# Shaping a minibinder for a Clostridioides difficile STAS-like protein

The starting design is a 94-residue minibinder that lays two strands against a STAS-like domain-containing protein from Clostridioides difficile. All structures and binding outcomes here are computed predictions, not experimental measurements.

Target sequence, possibly one domain of the protein: MWKIFRNKTIRKKIRTDIINSIKKGEKVIFDFNGVSIISNSFADECFGKILEEMELQTLVNNTEFKDTNDNIRIIIKSVLRKY

Starting binder: SNLVRFNTVVNRRDASGNLVIFIIQVEFDLDTGEPRFAEDPDSGILTFKDSSGNVVYVAIVLKDNDIEFFKADDPSDRVTITRDELREMALEEQ

The binder's second strand pairs backbone to backbone with target K27, I29 and D31, setting its own L19, I21 and I23 against a largely hydrophobic surface. Its first strand pairs with target K3 and F5. Other binder residues surround target W2 and meet the target loop from N33 to S39, while the binder's helix reaches target R6 and K8.

Each variant is made from the best design so far, the incumbent, and compared with it.

## 1. Position 20

Binder V20 rests against target I29, and the replacement is V to Y at position 20. This is expected to hurt. The tyrosine still touches target I29, so the contacts offer little explanation, though its large ring may suit the spot less well than a compact side chain.

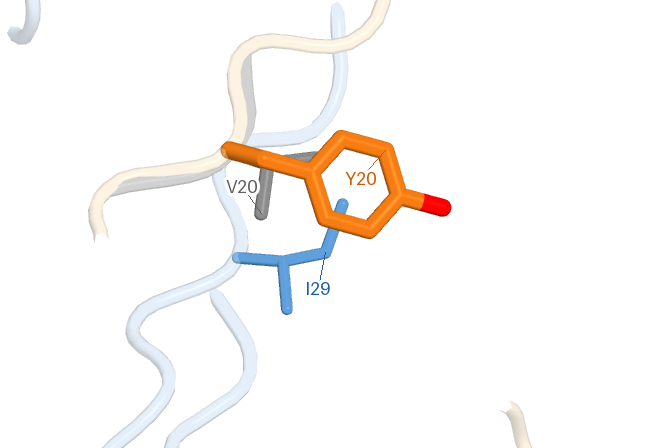
V to Y at position 20 beside target I29, with the old side chain gray, the new one orange and target residues blue. Dashes in these pictures mark polar contacts in a single prediction; only those that persist from model to model count as bonds in the text.

## 2. Positions 7 and 12

This variant pairs N to D at position 7 with R to K at position 12. Binder N7 hydrogen-bonds to the backbone of target I37 and S39, and binder R12 lies against target W2.

By the model, it is less likely to bind. The lysine keeps its predecessor's contact, but the aspartate loses both bonds and touches only target F42. Unlike asparagine, aspartate has no side-chain donor for a backbone carbonyl, a plausible cause.

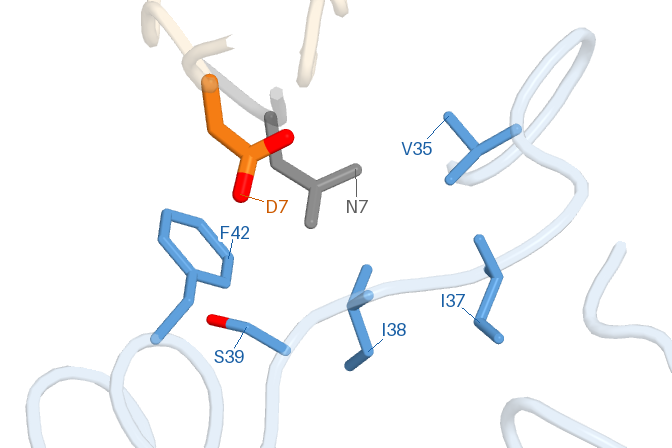
N to D at position 7, with target I37, I38, S39 and F42.

## 3. Positions 11, 14 and 78

The replacements are N to Q at position 11, D to L at position 14 and R to L at position 78. Binder N11 pairs with the backbone of target K3 and touches target F5. The other two only graze the target.

Predicted binding stays about the same, and the incumbent remains. The glutamine keeps the pairing and adds a hydrogen bond to target D17, without evident benefit. Neither leucine finds a firm contact.

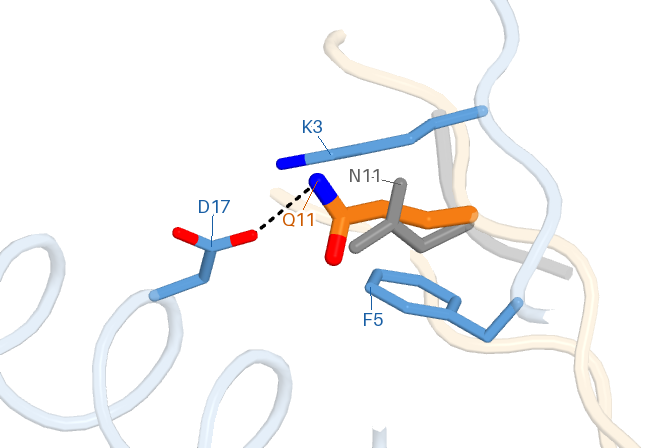
N to Q at position 11, with target K3, F5 and D17.

## 4. Position 39

E to G at position 39 removes a side chain that leans on target G34 and S36. The model sees little difference, so the glutamate stays. The glycine makes a backbone hydrogen bond with target G34 while binder N7 loses its bond to target I37, perhaps an even trade.

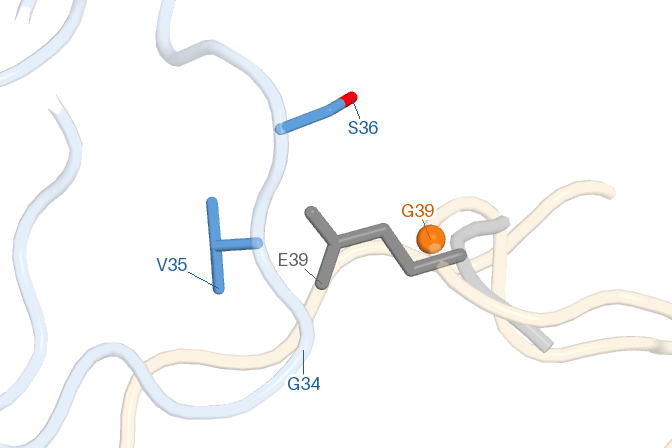
E to G at position 39, beside target G34, V35 and S36.

## 5. Positions 6, 39 and 50

Here F to A at position 6 joins E to D at position 39 and D to W at position 50. Binder F6 has no stable target contact, E39 meets the target loop, and D50 brushes target K66.

The combination is expected to hurt. The shorter aspartate loses the loop, the tryptophan only grazes target N33, and binder F69 and D77 let go of target W2. Removing the phenylalanine could also disturb the binder's fold, but these effects cannot be separated.

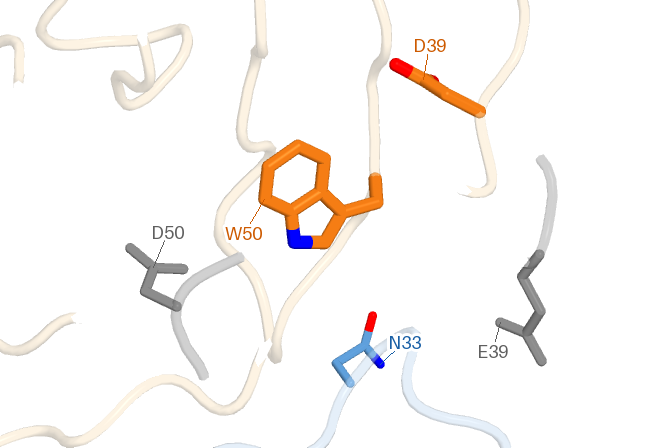
E to D at position 39 and D to W at position 50, with target N33 and the old binder overlaid on the new pose.

## 6. Positions 2, 20 and 46

This variant carries N to R at position 2, V to I at position 20 and L to Q at position 46. Binder N2 has no lasting target contact, V20 touches target I29, and L46 skims target N33 and G34.

It is more likely to bind, by the model, and becomes the incumbent. The glutamine hydrogen-bonds to the backbone of target N33, which a leucine side chain cannot do. That may be the gain, since the isoleucine only brushes target I29 and the arginine finds no partner, but no replacement is isolated.

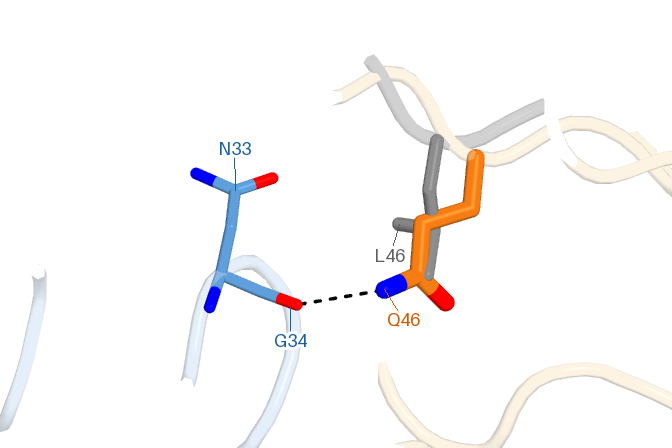
L to Q at position 46, with target N33 and G34.

## 7. Position 39

In the incumbent, binder E39 touches target G34 and hydrogen-bonds to target S36. The replacement is E to A at position 39. It is expected to help and is carried forward.

The alanine sits against target G34, and binder I20 settles onto target I29. A methyl group may fit this loop well, offering packing that glycine lacks without a charge that must shed water.

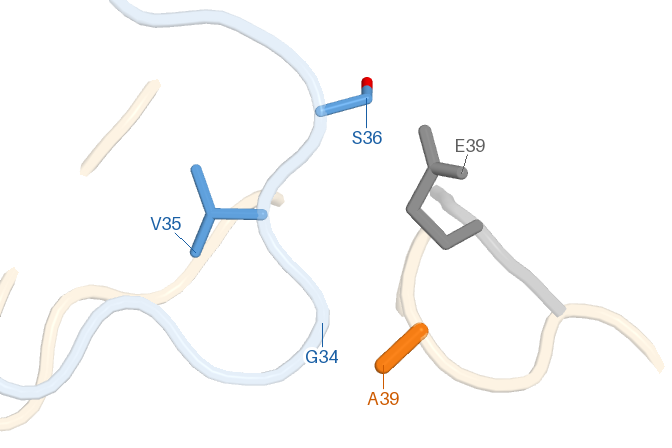
E to A at position 39, beside target G34, V35 and S36.

## 8. Positions 25 and 69

Q to E at position 25 comes with F to L at position 69. Binder Q25 touches target V35 and hydrogen-bonds to target S36, while binder F69 contacts target W2 and I4.

The model rates this variant less likely to bind. The bonds to target S36 survive, but the new side chains lose target V35 and I4. Thinner packing, the added charge or both could be responsible.

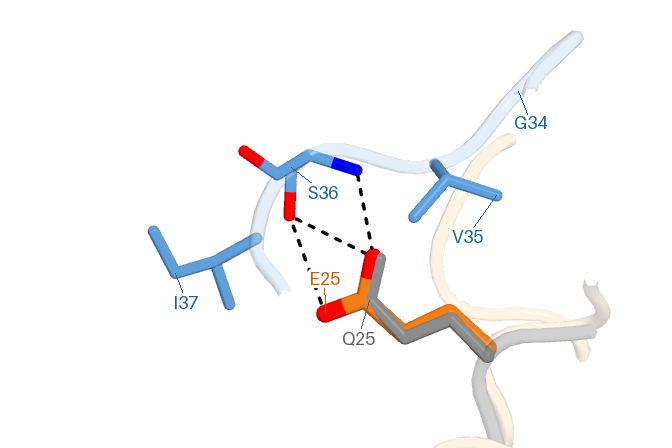
Q to E at position 25, with target G34 through I37.

## 9. Positions 11 and 73

The replacements are N to P at position 11 and D to S at position 73. Binder N11 bonds to the backbone of target K3 and touches target I14, whereas binder D73 has no stable target contact.

Together they are expected to help, and both enter the incumbent. Proline has no backbone NH to donate, and the pairing with target K3 disappears. The pose shifts: the binder's first strand gives up contacts with target W2 and F5, and its V9 and P11 lie against target I14. The serine makes no steady contact, so the proline is the likelier cause.

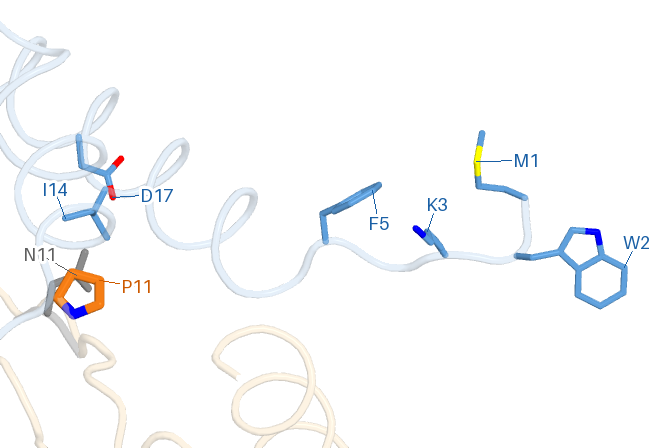
N to P at position 11, with target W2, K3, F5 and I14.

## 10. Positions 11, 20 and 46

Starting residues return through P to N at position 11, I to V at position 20 and Q to L at position 46. The outgoing residues contact target I14, I29 and N33, respectively.

By the model, this variant is far less likely to bind. The first strand pairs again with target K3 and F5, and the leucine cannot keep the bond to target N33. The restored pairing may favor a poorer arrangement, although the blame could be shared.

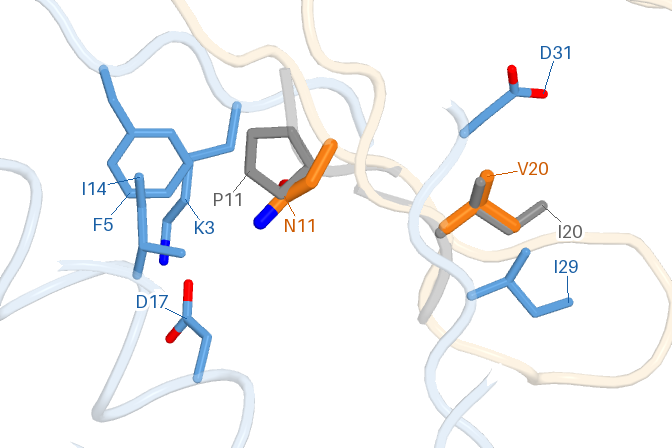
P to N at position 11 and I to V at position 20, with target K3, F5, I14 and I29.

## 11. Positions 5, 21 and 46

This variant combines R to E at position 5, I to V at position 21 and Q to M at position 46. Binder R5 grazes target S36 and I37, I21 presses on target I14 and F30, and Q46 bonds to target N33.

Expected binding hardly moves, and the incumbent stays. The valine preserves the packing and strand pairing, and the glutamate remains peripheral. The methionine loses the hydrogen bond, suggesting that this bond is not essential.

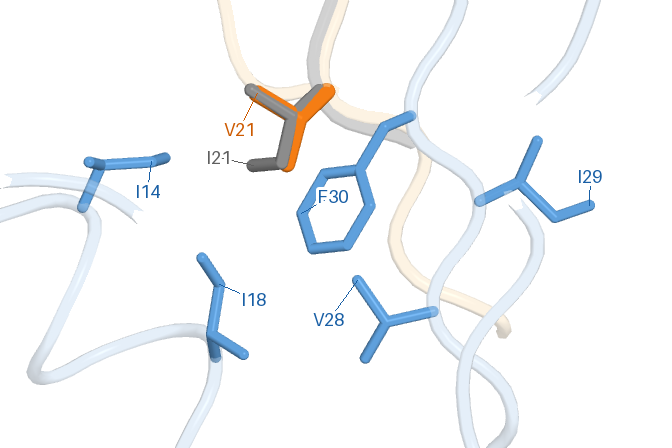
I to V at position 21, among target I14, I18, V28 and F30.

## 12. Positions 11, 34 and 42

P to E at position 11 accompanies E to R at position 34 and D to N at position 42. Of the outgoing residues, only the proline steadily touches the target, at I14.

These replacements are expected to hurt a great deal. Binder E11 restores backbone pairing with target K3 and forms a salt bridge to it, but sits near the like charge of target D17. The other two still lack stable contacts. Repulsion may contribute, though the similar result with neutral asparagine points toward losing the proline itself.

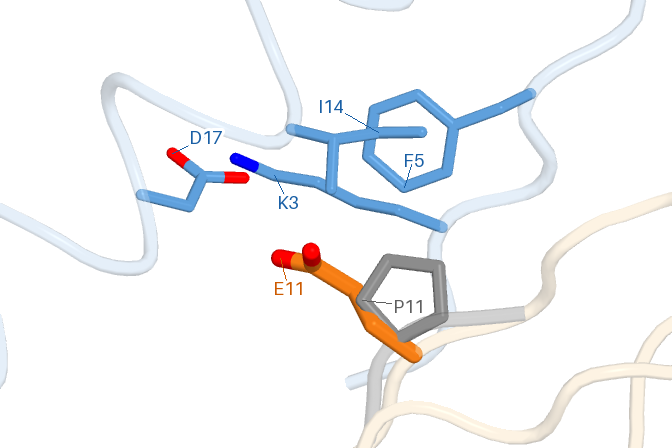
P to E at position 11, with target K3, F5, I14 and D17.

## 13. Positions 13 and 20

The replacements are R to K at position 13 and I to L at position 20. Binder R13 hydrogen-bonds to target S21 and forms a salt bridge with target E26, while binder I20 touches target I29.

The prediction is essentially unchanged, and neither is kept. The lysine loses the hydrogen bond but holds the salt bridge, and the leucine still meets target I29. Conserving charge and aliphatic packing appears sufficient.

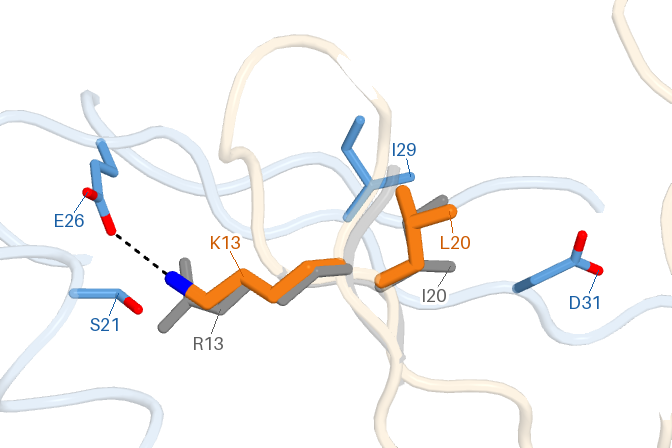
R to K at position 13 and I to L at position 20, with target S21, E26 and I29.

## 14. Position 92

Binder E92 lies along target F5, R6 and N7, bonding to the backbone of the latter two. E to D at position 92 shortens it. The model finds this about neutral, so the incumbent stands. The aspartate loses target R6 but keeps the other partners, and new packing between binder E88 and that arginine may compensate.

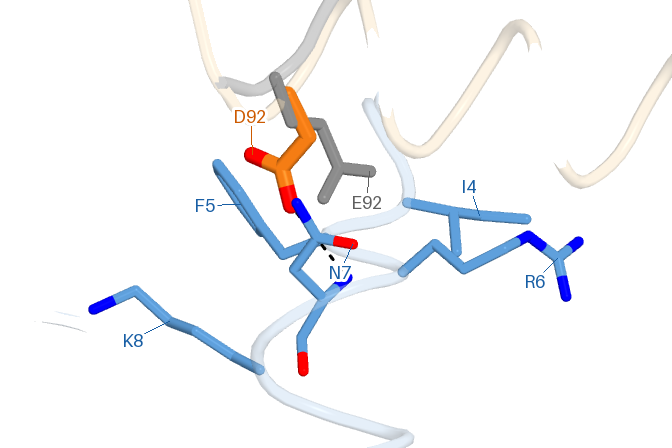
E to D at position 92, with target F5, R6 and N7.

## 15. Positions 22 and 85

F to H at position 22 is paired with E to D at position 85. Binder F22 lies against target D31, and binder E85 forms a salt bridge with target R6.

Binding becomes less likely, by the model. The histidine adds a hydrogen bond to target D31, but the shorter aspartate loses the salt bridge, and some contacts with the target loop around G34 disappear. Either replacement could account for the decline.

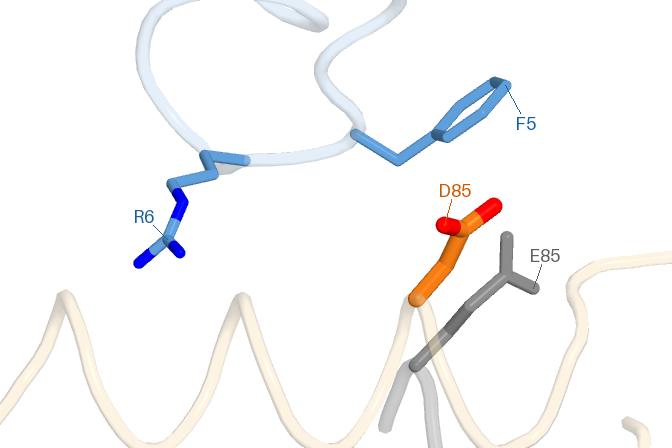
E to D at position 85, with target F5 and R6.

## 16. Position 22

F to M at position 22 exchanges the ring resting on target D31 for a flexible chain. This is expected to hurt substantially. The methionine scarcely reaches that aspartate, and the binder loses hydrogen bonds to target K27 and N33. The rigid ring probably helps brace the paired strand and its surroundings.

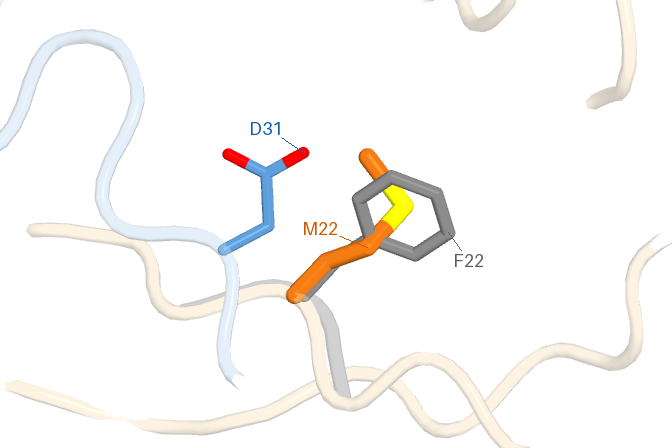
F to M at position 22, beside target D31.

## The best design and what the predictions favor

Variant 9 is the best overall and, by the model, far more likely to bind than the start, with a confidently predicted interface. It carries binder R2, P11, I20, A39, Q46 and S73.

Its sequence: SRLVRFNTVVPRRDASGNLIIFIIQVEFDLDTGEPRFAADPDSGIQTFKDSSGNVVYVAIVLKDNDIEFFKASDPSDRVTITRDELREMALEEQ

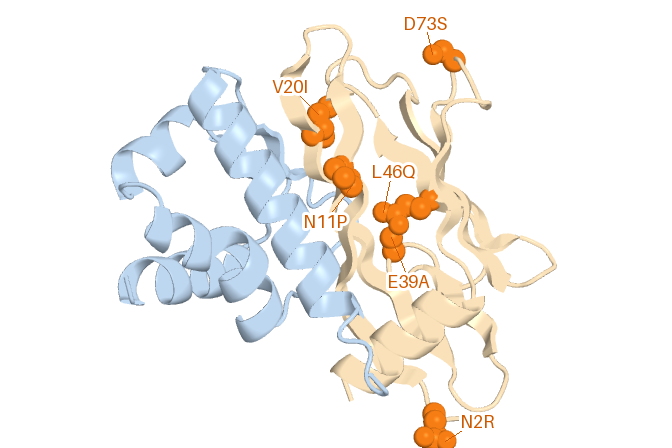
The final complex, with the target pale blue, the binder pale orange and side chains that differ from the start as orange spheres.

The predictions favor a binder strand paired with target K27, I29 and D31, with aliphatic side chains at binder positions 19, 21 and 23 covering the hydrophobic surface that includes target I14, F30 and F42. On that strand they prefer phenylalanine at 22 and isoleucine or leucine at 20. Proline at binder position 11, against target I14, appears preferable to pairing with target K3.

Along the target loop from N33 to S39, the favored binder has neutral amides at 7 and 25 and alanine at 39, with glutamine or methionine acceptable at 46. It also offers a positive charge at 13 for target E26 and a glutamate at 85 long enough to reach target R6.

The predictions most clearly discourage methionine at binder position 22 and tyrosine at 20. With less certainty, because other replacements accompany them, they also argue against acidic residues at 7, 11 and 25.